Design review of a minibinder against a flavin reductase like domain-containing protein

The starting design was a 78-residue helical minibinder that lay across loops, strands and a short helical stretch of its target, a flavin reductase like domain-containing protein. All structures and outcomes here were predicted by computation, and none was checked by experiment.

Target sequence: MNLLTPIDGETDLRRVFSRFPTGVTALCAMDQDAPVGMTASAFVAISITPPLVSVCIKHGSATWRQLRSFGRIGISFLGASHAATARQLAQKGGDRFQGLGYETTPDGAVFLTDAGAWLDCSVEQEIAAGDHDIILFRLHRATTAEEIMPLVFHSSVFHTLTPIG

Starting design: NLEKALEKMKKAREKSFKFIKEAFKKRGLPFDEEEFNKAFFYNKARKLVFKNEHLFKSKEEMEKAIEEIKEKGLKLLQ

This is the structural model for those sequences.
Amino acid sequence: MNLLTPIDGETDLRRVFSRFPTGVTALCAMDQDAPVGMTASAFVAISITPPLVSVCIKHGSATWRQLRSFGRIGISFLGASHAATARQLAQKGGDRFQGLGYETTPDGAVFLTDAGAWLDCSVEQEIAAGDHDIILFRLHRATTAEEIMPLVFHSSVFHTLTPIG
Amino acid sequence: NLEKALEKMKKAREKSFKFIKEAFKKRGLPFDEEEFNKAFFYNKARKLVFKNEHLFKSKEEMEKAIEEIKEKGLKLLQ
Repeated sequence: MNLLTPIDGETDLRRVFSRFPTGVTALCAMDQDAPVGMTASAFVAISITPPLVSVCIKHGSATWRQLRSFGRIGISFLGASHAATARQLAQKGGDRFQGLGYETTPDGAVFLTDAGAWLDCSVEQEIAAGDHDIILFRLHRATTAEEIMPLVFHSSVFHTLTPIG
Repeated sequence: NLEKALEKMKKAREKSFKFIKEAFKKRGLPFDEEEFNKAFFYNKARKLVFKNEHLFKSKEEMEKAIEEIKEKGLKLLQ
């Protein structure tokens, strides 16, 4: 085992955190006739009763500032086909939704097509945690697409899954 | 001015209504106009209240204002 080093201002925590594999989610809603959305990998299922999930979001996100005011936010679990989509939703400037397949609900949630699951959520609480907020969402409705393999992010590279025999 | 904001919401509703209704028509899905209107004004009321979040003492006070503004917006369609 390599020696543990103290954390200081020179430590590259992003590299450390990248060792932990994550799924990738998209948080999307409809602003009148234009969708708004962002990706997030810090998703955690929190509670079954009541049905709660969380997403950690960095302070200063302009997209989150816009999204946090919507009554419903669609959370899509990105699938293996979404690597380019994930990069597109994370880009600055331009039309983040150009060429993307999505559907909307009357409540204004937006869901990306070909995702592995869709969670129709509302913000329950925003909890400050250092340079991020932990956003607690209440789930109202959900559906899965079990045939869709997940998009996985690890070591700054997108992967999907292969079962271990 | 709340009355000006409500008139802007009513005007903005028309564009959003056309867009969303057409999206449902394209997919052959039934479209519930009343459900759309409720959600539209609720979202607009939320946006207005959150923009002015510093004027409210609590989450409960904000929620009350959101409902009041939503109902006023819905009345403009009647």

On the binder's first helix, Lys15, Ser16, Phe19 and Ile20 covered the target's Met30, Gln32 and Asp33, while Phe24 and Arg27 reached its stretch from Glu103 to Pro106. On the second helix, Asn43 and Arg46 hydrogen-bonded to the target's backbone, and Phe50 rested on target Arg68 and Ser69. Binder Lys47 and Glu53 formed salt bridges with target Asp31 and Arg68, respectively. All changes below were made to the binder.

In round 1, the Ala23→Phe variant showed a large gain in predicted affinity. The alanine, on the first helix, had made no lasting contact, whereas the phenylalanine lay against target Tyr102, Glu103 and Thr104. Its ring probably bridged a gap to this strand that a methyl group could not span. The change was carried forward.

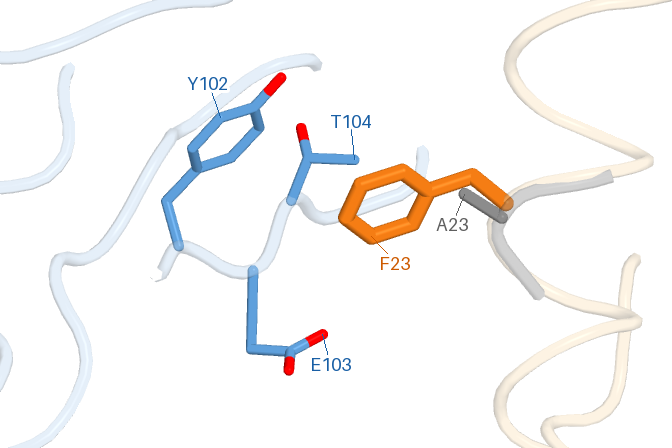
Ala23→Phe is shown with the old side chain in gray, the new one in orange, and target Tyr102, Glu103 and Thr104 in blue. Each close-up shows one of several predicted models, with close polar atoms joined by dashes; only those that persist from model to model count as bonds in the text.

In round 2, Phe19→Ser + Phe50→Met appeared to impair modelled binding severely and was dropped. Phe19 had covered target Met30 and Asp33, and Phe50 had met target Arg68 and Ser69. The variant could not be placed reliably, so its contacts were unknown. Losing aromatic surface on both helices was a plausible cause, though neither change could be singled out.

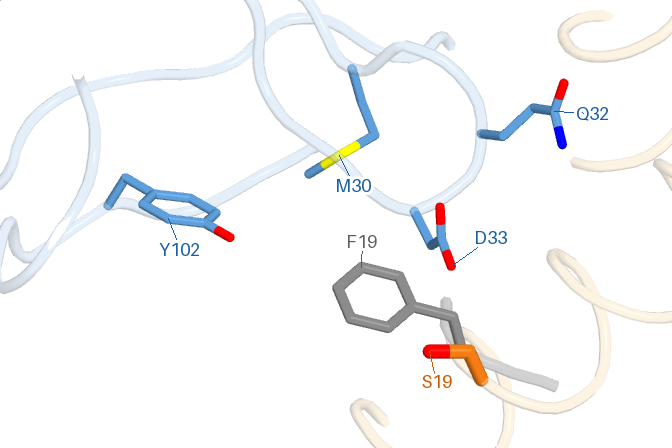
Phe19→Ser is overlaid on the earlier pose, beside target Met30, Gln32, Asp33 and Tyr102.

Against the best design so far, the Leu55→Lys variant of round 3 lost heavily on predicted affinity and was discarded. Neither residue at this second-helix position made steady contact with the target. Elsewhere, binder Lys47 lost its salt bridge to target Asp31, and binder Arg46 traded packing against target Gly71 for a hydrogen bond to the backbone of target Arg68. The leucine may have supported the binder's own fold, making the effect indirect.

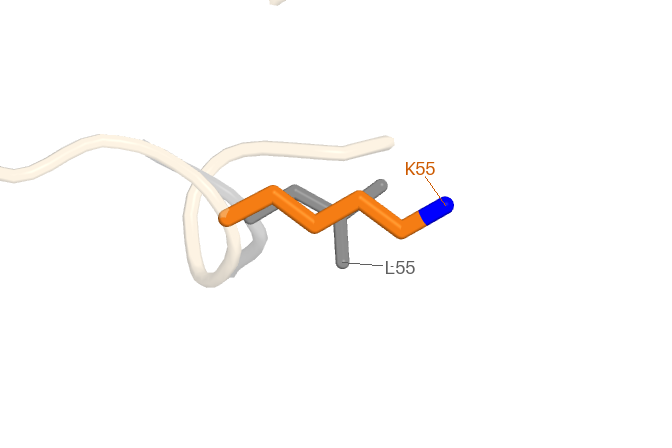
Leu55→Lys is shown with no target residue near enough to draw.

In round 4, the modelled interaction between the target and the Phe19→Lys variant suffered greatly, so phenylalanine stayed. No dependable binding arrangement emerged. A flexible, charged chain was probably a poor substitute for a ring against the nonpolar target Met30, even with the acidic target Asp33 nearby.

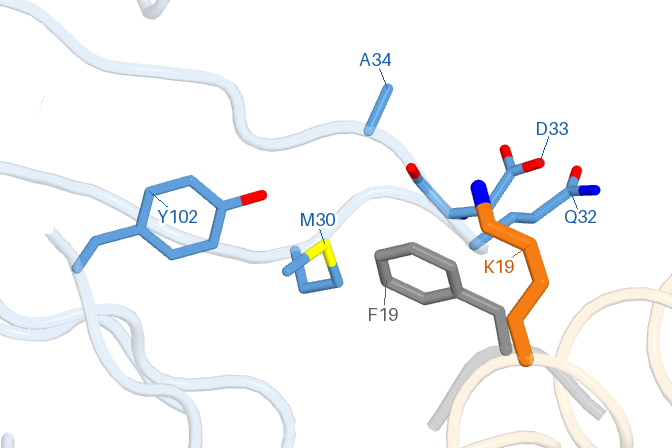
Phe19→Lys is overlaid on the earlier pose, near target Met30, Gln32, Asp33, Ala34 and Tyr102.

With Ala12→Ser + Phe23→Trp in round 5, the binder was predicted to hold the target far more loosely, and the pair was set aside. Ala12 had only grazed target Gln32, while Phe23 had lain along target Tyr102 to Thr104. The variant's position was uncertain. Tryptophan may have been too bulky for that strand, but serine could also have weakened the first helix.

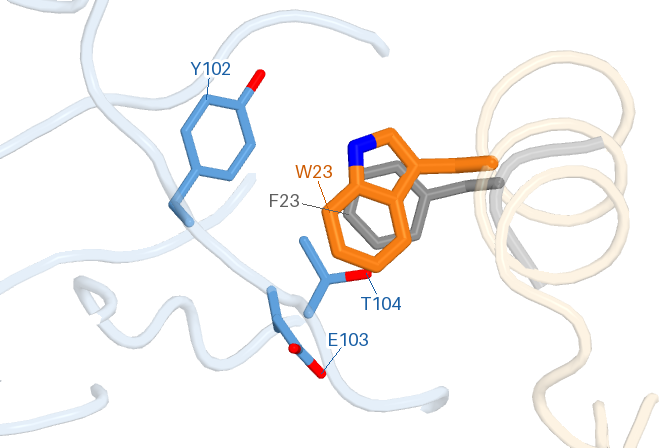
Phe23→Trp is shown beside target Tyr102, Glu103 and Thr104.

In round 6, Phe24→Leu + Asn43→Arg gave a much worse predicted binder and was not kept. Phe24 had covered target Thr104 to Pro106, and Asn43 had hydrogen-bonded to the backbone of target Gly71 and Asp107. With no trustworthy model of the new complex, reduced packing by leucine and crowding by the long arginine both remained possible explanations.

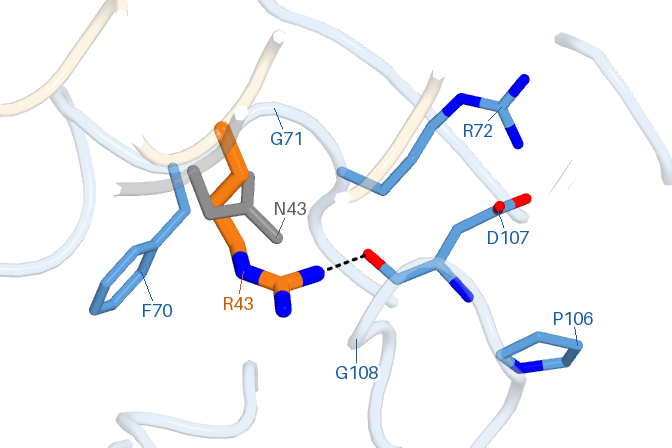
Asn43→Arg is shown among target Phe70 to Arg72 and Pro106 to Gly108.

Round 7's variant, Phe19→Tyr + Phe23→Ala, showed a large loss in computed affinity and was rejected. It found no convincing placement. Returning to alanine removed the ring that had reached target Tyr102 to Thr104 in round 1, which could have explained the loss by itself. Whether tyrosine suited the site by target Met30 stayed open.

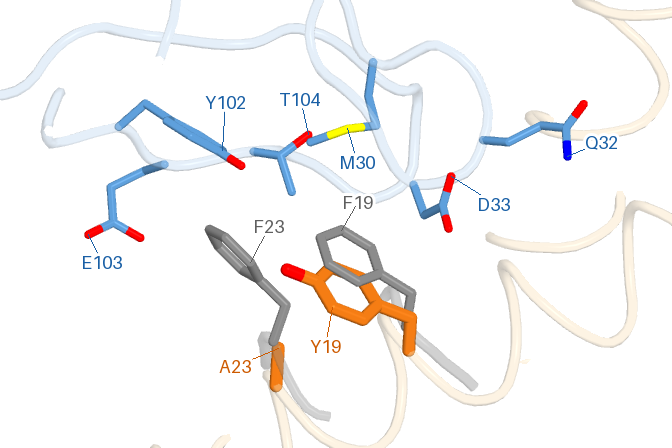
Phe19→Tyr + Phe23→Ala is overlaid on the earlier pose, with target Met30, Gln32, Asp33 and Tyr102 to Thr104.

In round 8, Ile20→Val + Arg27→Glu appeared to weaken predicted binding sharply, and neither change was retained. Ile20 had only brushed target Met30, Gln32 and Thr104, whereas Arg27 had formed a salt bridge with target Glu103. Repulsion between two glutamates was a reasonable suspect, but the new contacts were unresolved and valine may have contributed.

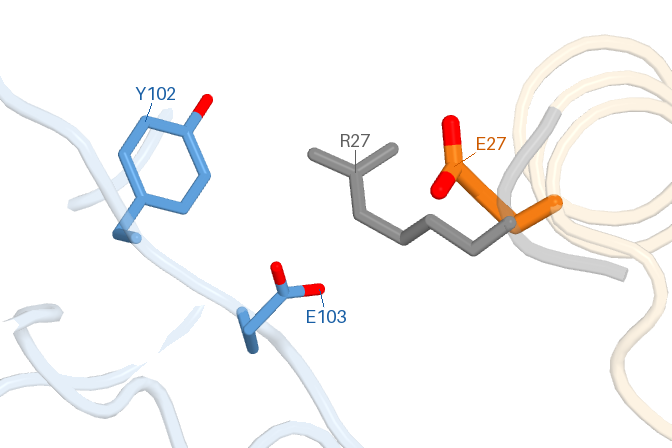
Arg27→Glu is overlaid on the earlier pose, next to target Tyr102 and Glu103.

In round 9, the Ala39→Ser + Phe50→Asp variant fell far behind the best design so far on predicted affinity and was dropped. Ala39 had sat against target Asp107, and Phe50 against target Arg68 and Ser69. Aspartate might have paired with that arginine, but no credible complex emerged. The lost ring may have mattered, although it was again not the only change.

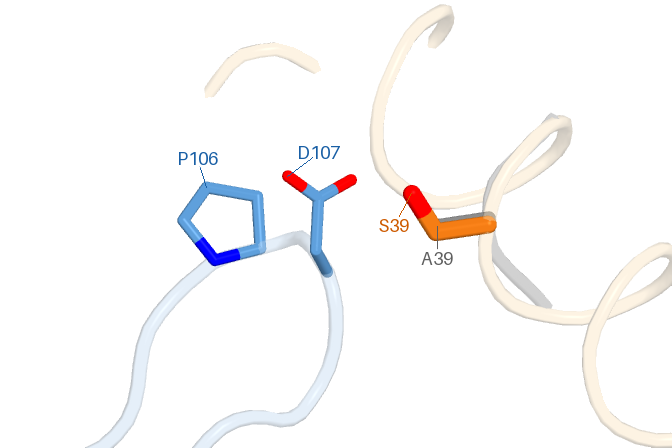
Ala39→Ser is overlaid on the earlier pose, by target Pro106 and Asp107.

In round 10, the computed interaction with the Phe19→Lys + Phe23→Arg variant suffered badly, and both phenylalanines stayed. Lys19 touched target Asp33 and Arg23 touched target Tyr102, each hydrogen-bonding to its partner's backbone. However, the rings' contacts with target Met30, Glu103 and Thr104 were gone. The new polar bonds apparently could not repay the lost packing.

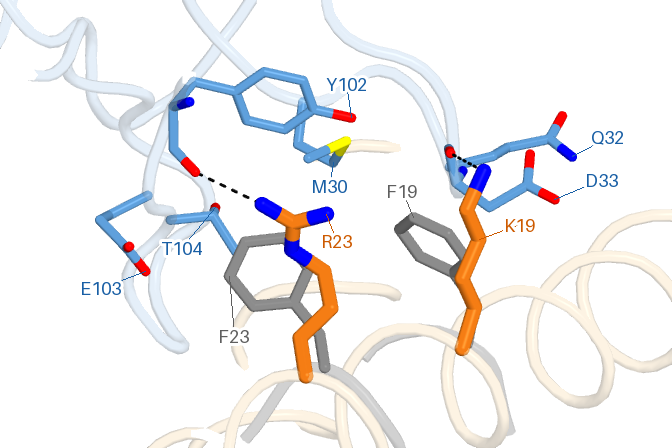
Phe19→Lys + Phe23→Arg is shown with target Met30, Gln32, Asp33 and Tyr102 to Thr104.

With Arg27→Leu + Asn43→Trp in round 11, the binder was expected to bind much more loosely, and the pair was discarded. Leucine could not reproduce the salt bridge to target Glu103, and tryptophan was probably too large for the spot where asparagine had bonded to target Gly71 and Asp107. The complex was too uncertain to confirm either idea.

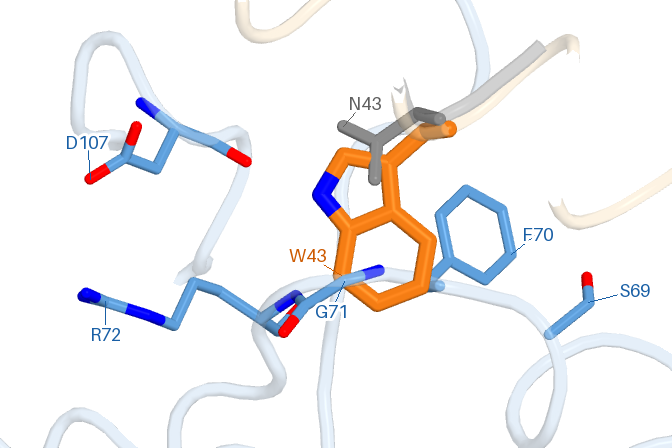
Asn43→Trp is overlaid on the earlier pose, near target Ser69 to Arg72 and Asp107.

In round 12, Ser16→Ala made essentially no difference to predicted binding and was not adopted. Alanine still rested against target Gln32 but lacked serine's hydrogen bond to that residue's backbone. The bond seemed worth little, perhaps because water could serve as well.

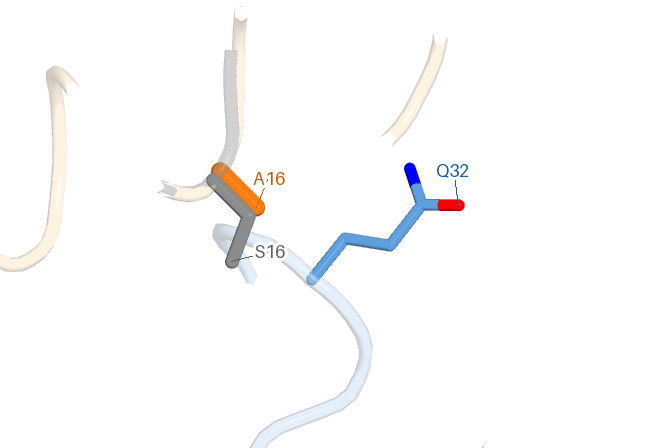
Ser16→Ala is shown beside target Gln32.

In round 13, the Phe23→Val + Arg46→Thr variant showed a steep loss in predicted affinity and was set aside. Phe23 had spanned target Tyr102 to Thr104, and Arg46 had lain along target Ser69 to Gly71, bonding to the serine's backbone. The variant had no clear placement. Both short, branched replacements probably lacked reach, and both generally suit helices poorly.

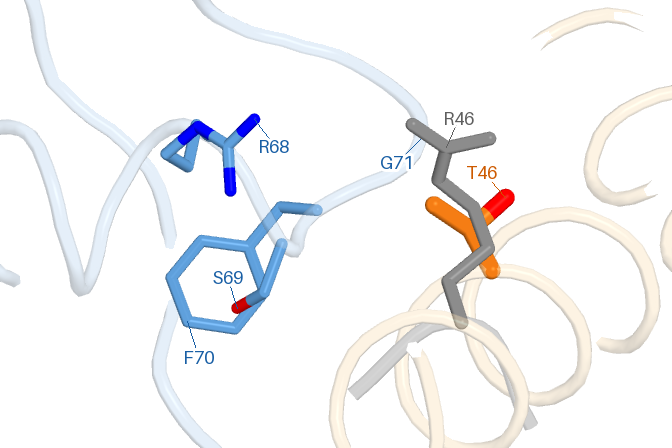
Arg46→Thr is shown with target Arg68, Ser69, Phe70 and Gly71.

In round 14, Ala39→Gly + Lys44→Glu appeared to improve modelled binding, and both changes were carried forward. Glycine kept only a trace of alanine's contact with target Asp107. Glutamate hydrogen-bonded to target Gln32, as lysine had, but brought a like charge close to target Asp31. Those contacts did not explain the gain. Elsewhere, binder Phe40 newly met target Gln32 and binder Asn43 met target Phe70, suggesting that the second helix had settled differently. Neither change could be credited alone.

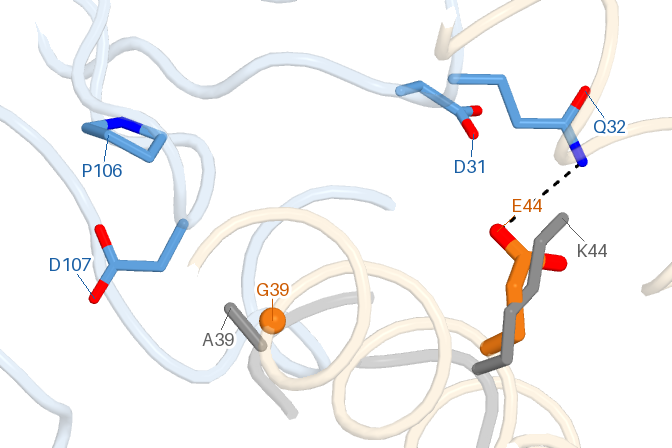
Ala39→Gly + Lys44→Glu is shown with target Asp31, Gln32, Pro106 and Asp107.

In round 15, the Ser16→Ala + Leu29→Lys variant beat the best design so far on predicted affinity and was kept. Ala16 again touched target Gln32 without the hydrogen bond. In the binder's loop, Leu29 had made no steady contact, whereas Lys29 formed a salt bridge with target Glu103. Binder Lys15 and Arg27 lost their packing against target Asp33 and Glu103, respectively, and binder Asn43 lost its bond to target Asp107. The new salt bridge was the likelier source of the gain, since Ser16→Ala alone had been neutral, albeit in an earlier design.

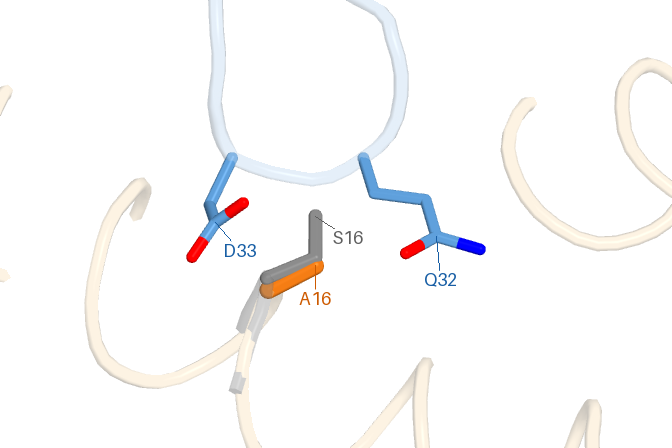
Ser16→Ala is shown near target Gln32 and Asp33.

The best design overall came from round 15 and carried Ser16→Ala + Ala23→Phe + Leu29→Lys + Ala39→Gly + Lys44→Glu. It was predicted to bind far better than the start, with a confidently modelled interface.

Final design: NLEKALEKMKKAREKAFKFIKEFFKKRGKPFDEEEFNKGFFYNEARKLVFKNEHLFKSKEEMEKAIEEIKEKGLKLLQ

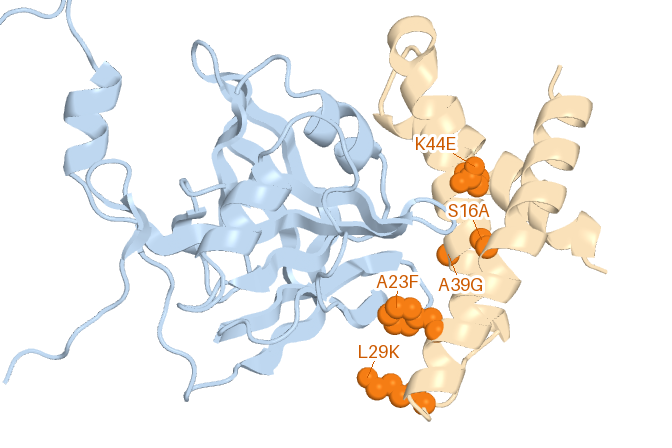
The whole final complex is shown with the target in pale blue, the binder in pale orange and the side chains that differ from the start as orange spheres.

The predictions favored an aromatic face on the binder's first helix, with Phe19 over target Met30, Phe23 along target Tyr102 to Thr104, and Phe24 over target Thr104 to Pro106. Single changes supported Phe19 and Phe23, while the case for Phe24 rested on a paired change. Around that face, the best design set positive side chains against the target's acids: Arg27 and Lys29 at Glu103, Lys15 at Asp33, and Lys47 at Asp31. Binder position 16 accepted either serine or alanine.

On the second helix, the predictions favored keeping the compact, polar Asn43 and the long Arg46 for hydrogen bonds to the target's backbone at Gly71 and Ser69, and the ring of Phe50 against target Arg68, although these were only altered in pairs. Gly39 and Glu44 were favored together. The predictions argued against trading the interface phenylalanines for small or charged residues, against pairs that removed the positive charge at position 27 or enlarged position 43, and against replacing Leu55 with lysine, even though it lay away from the target.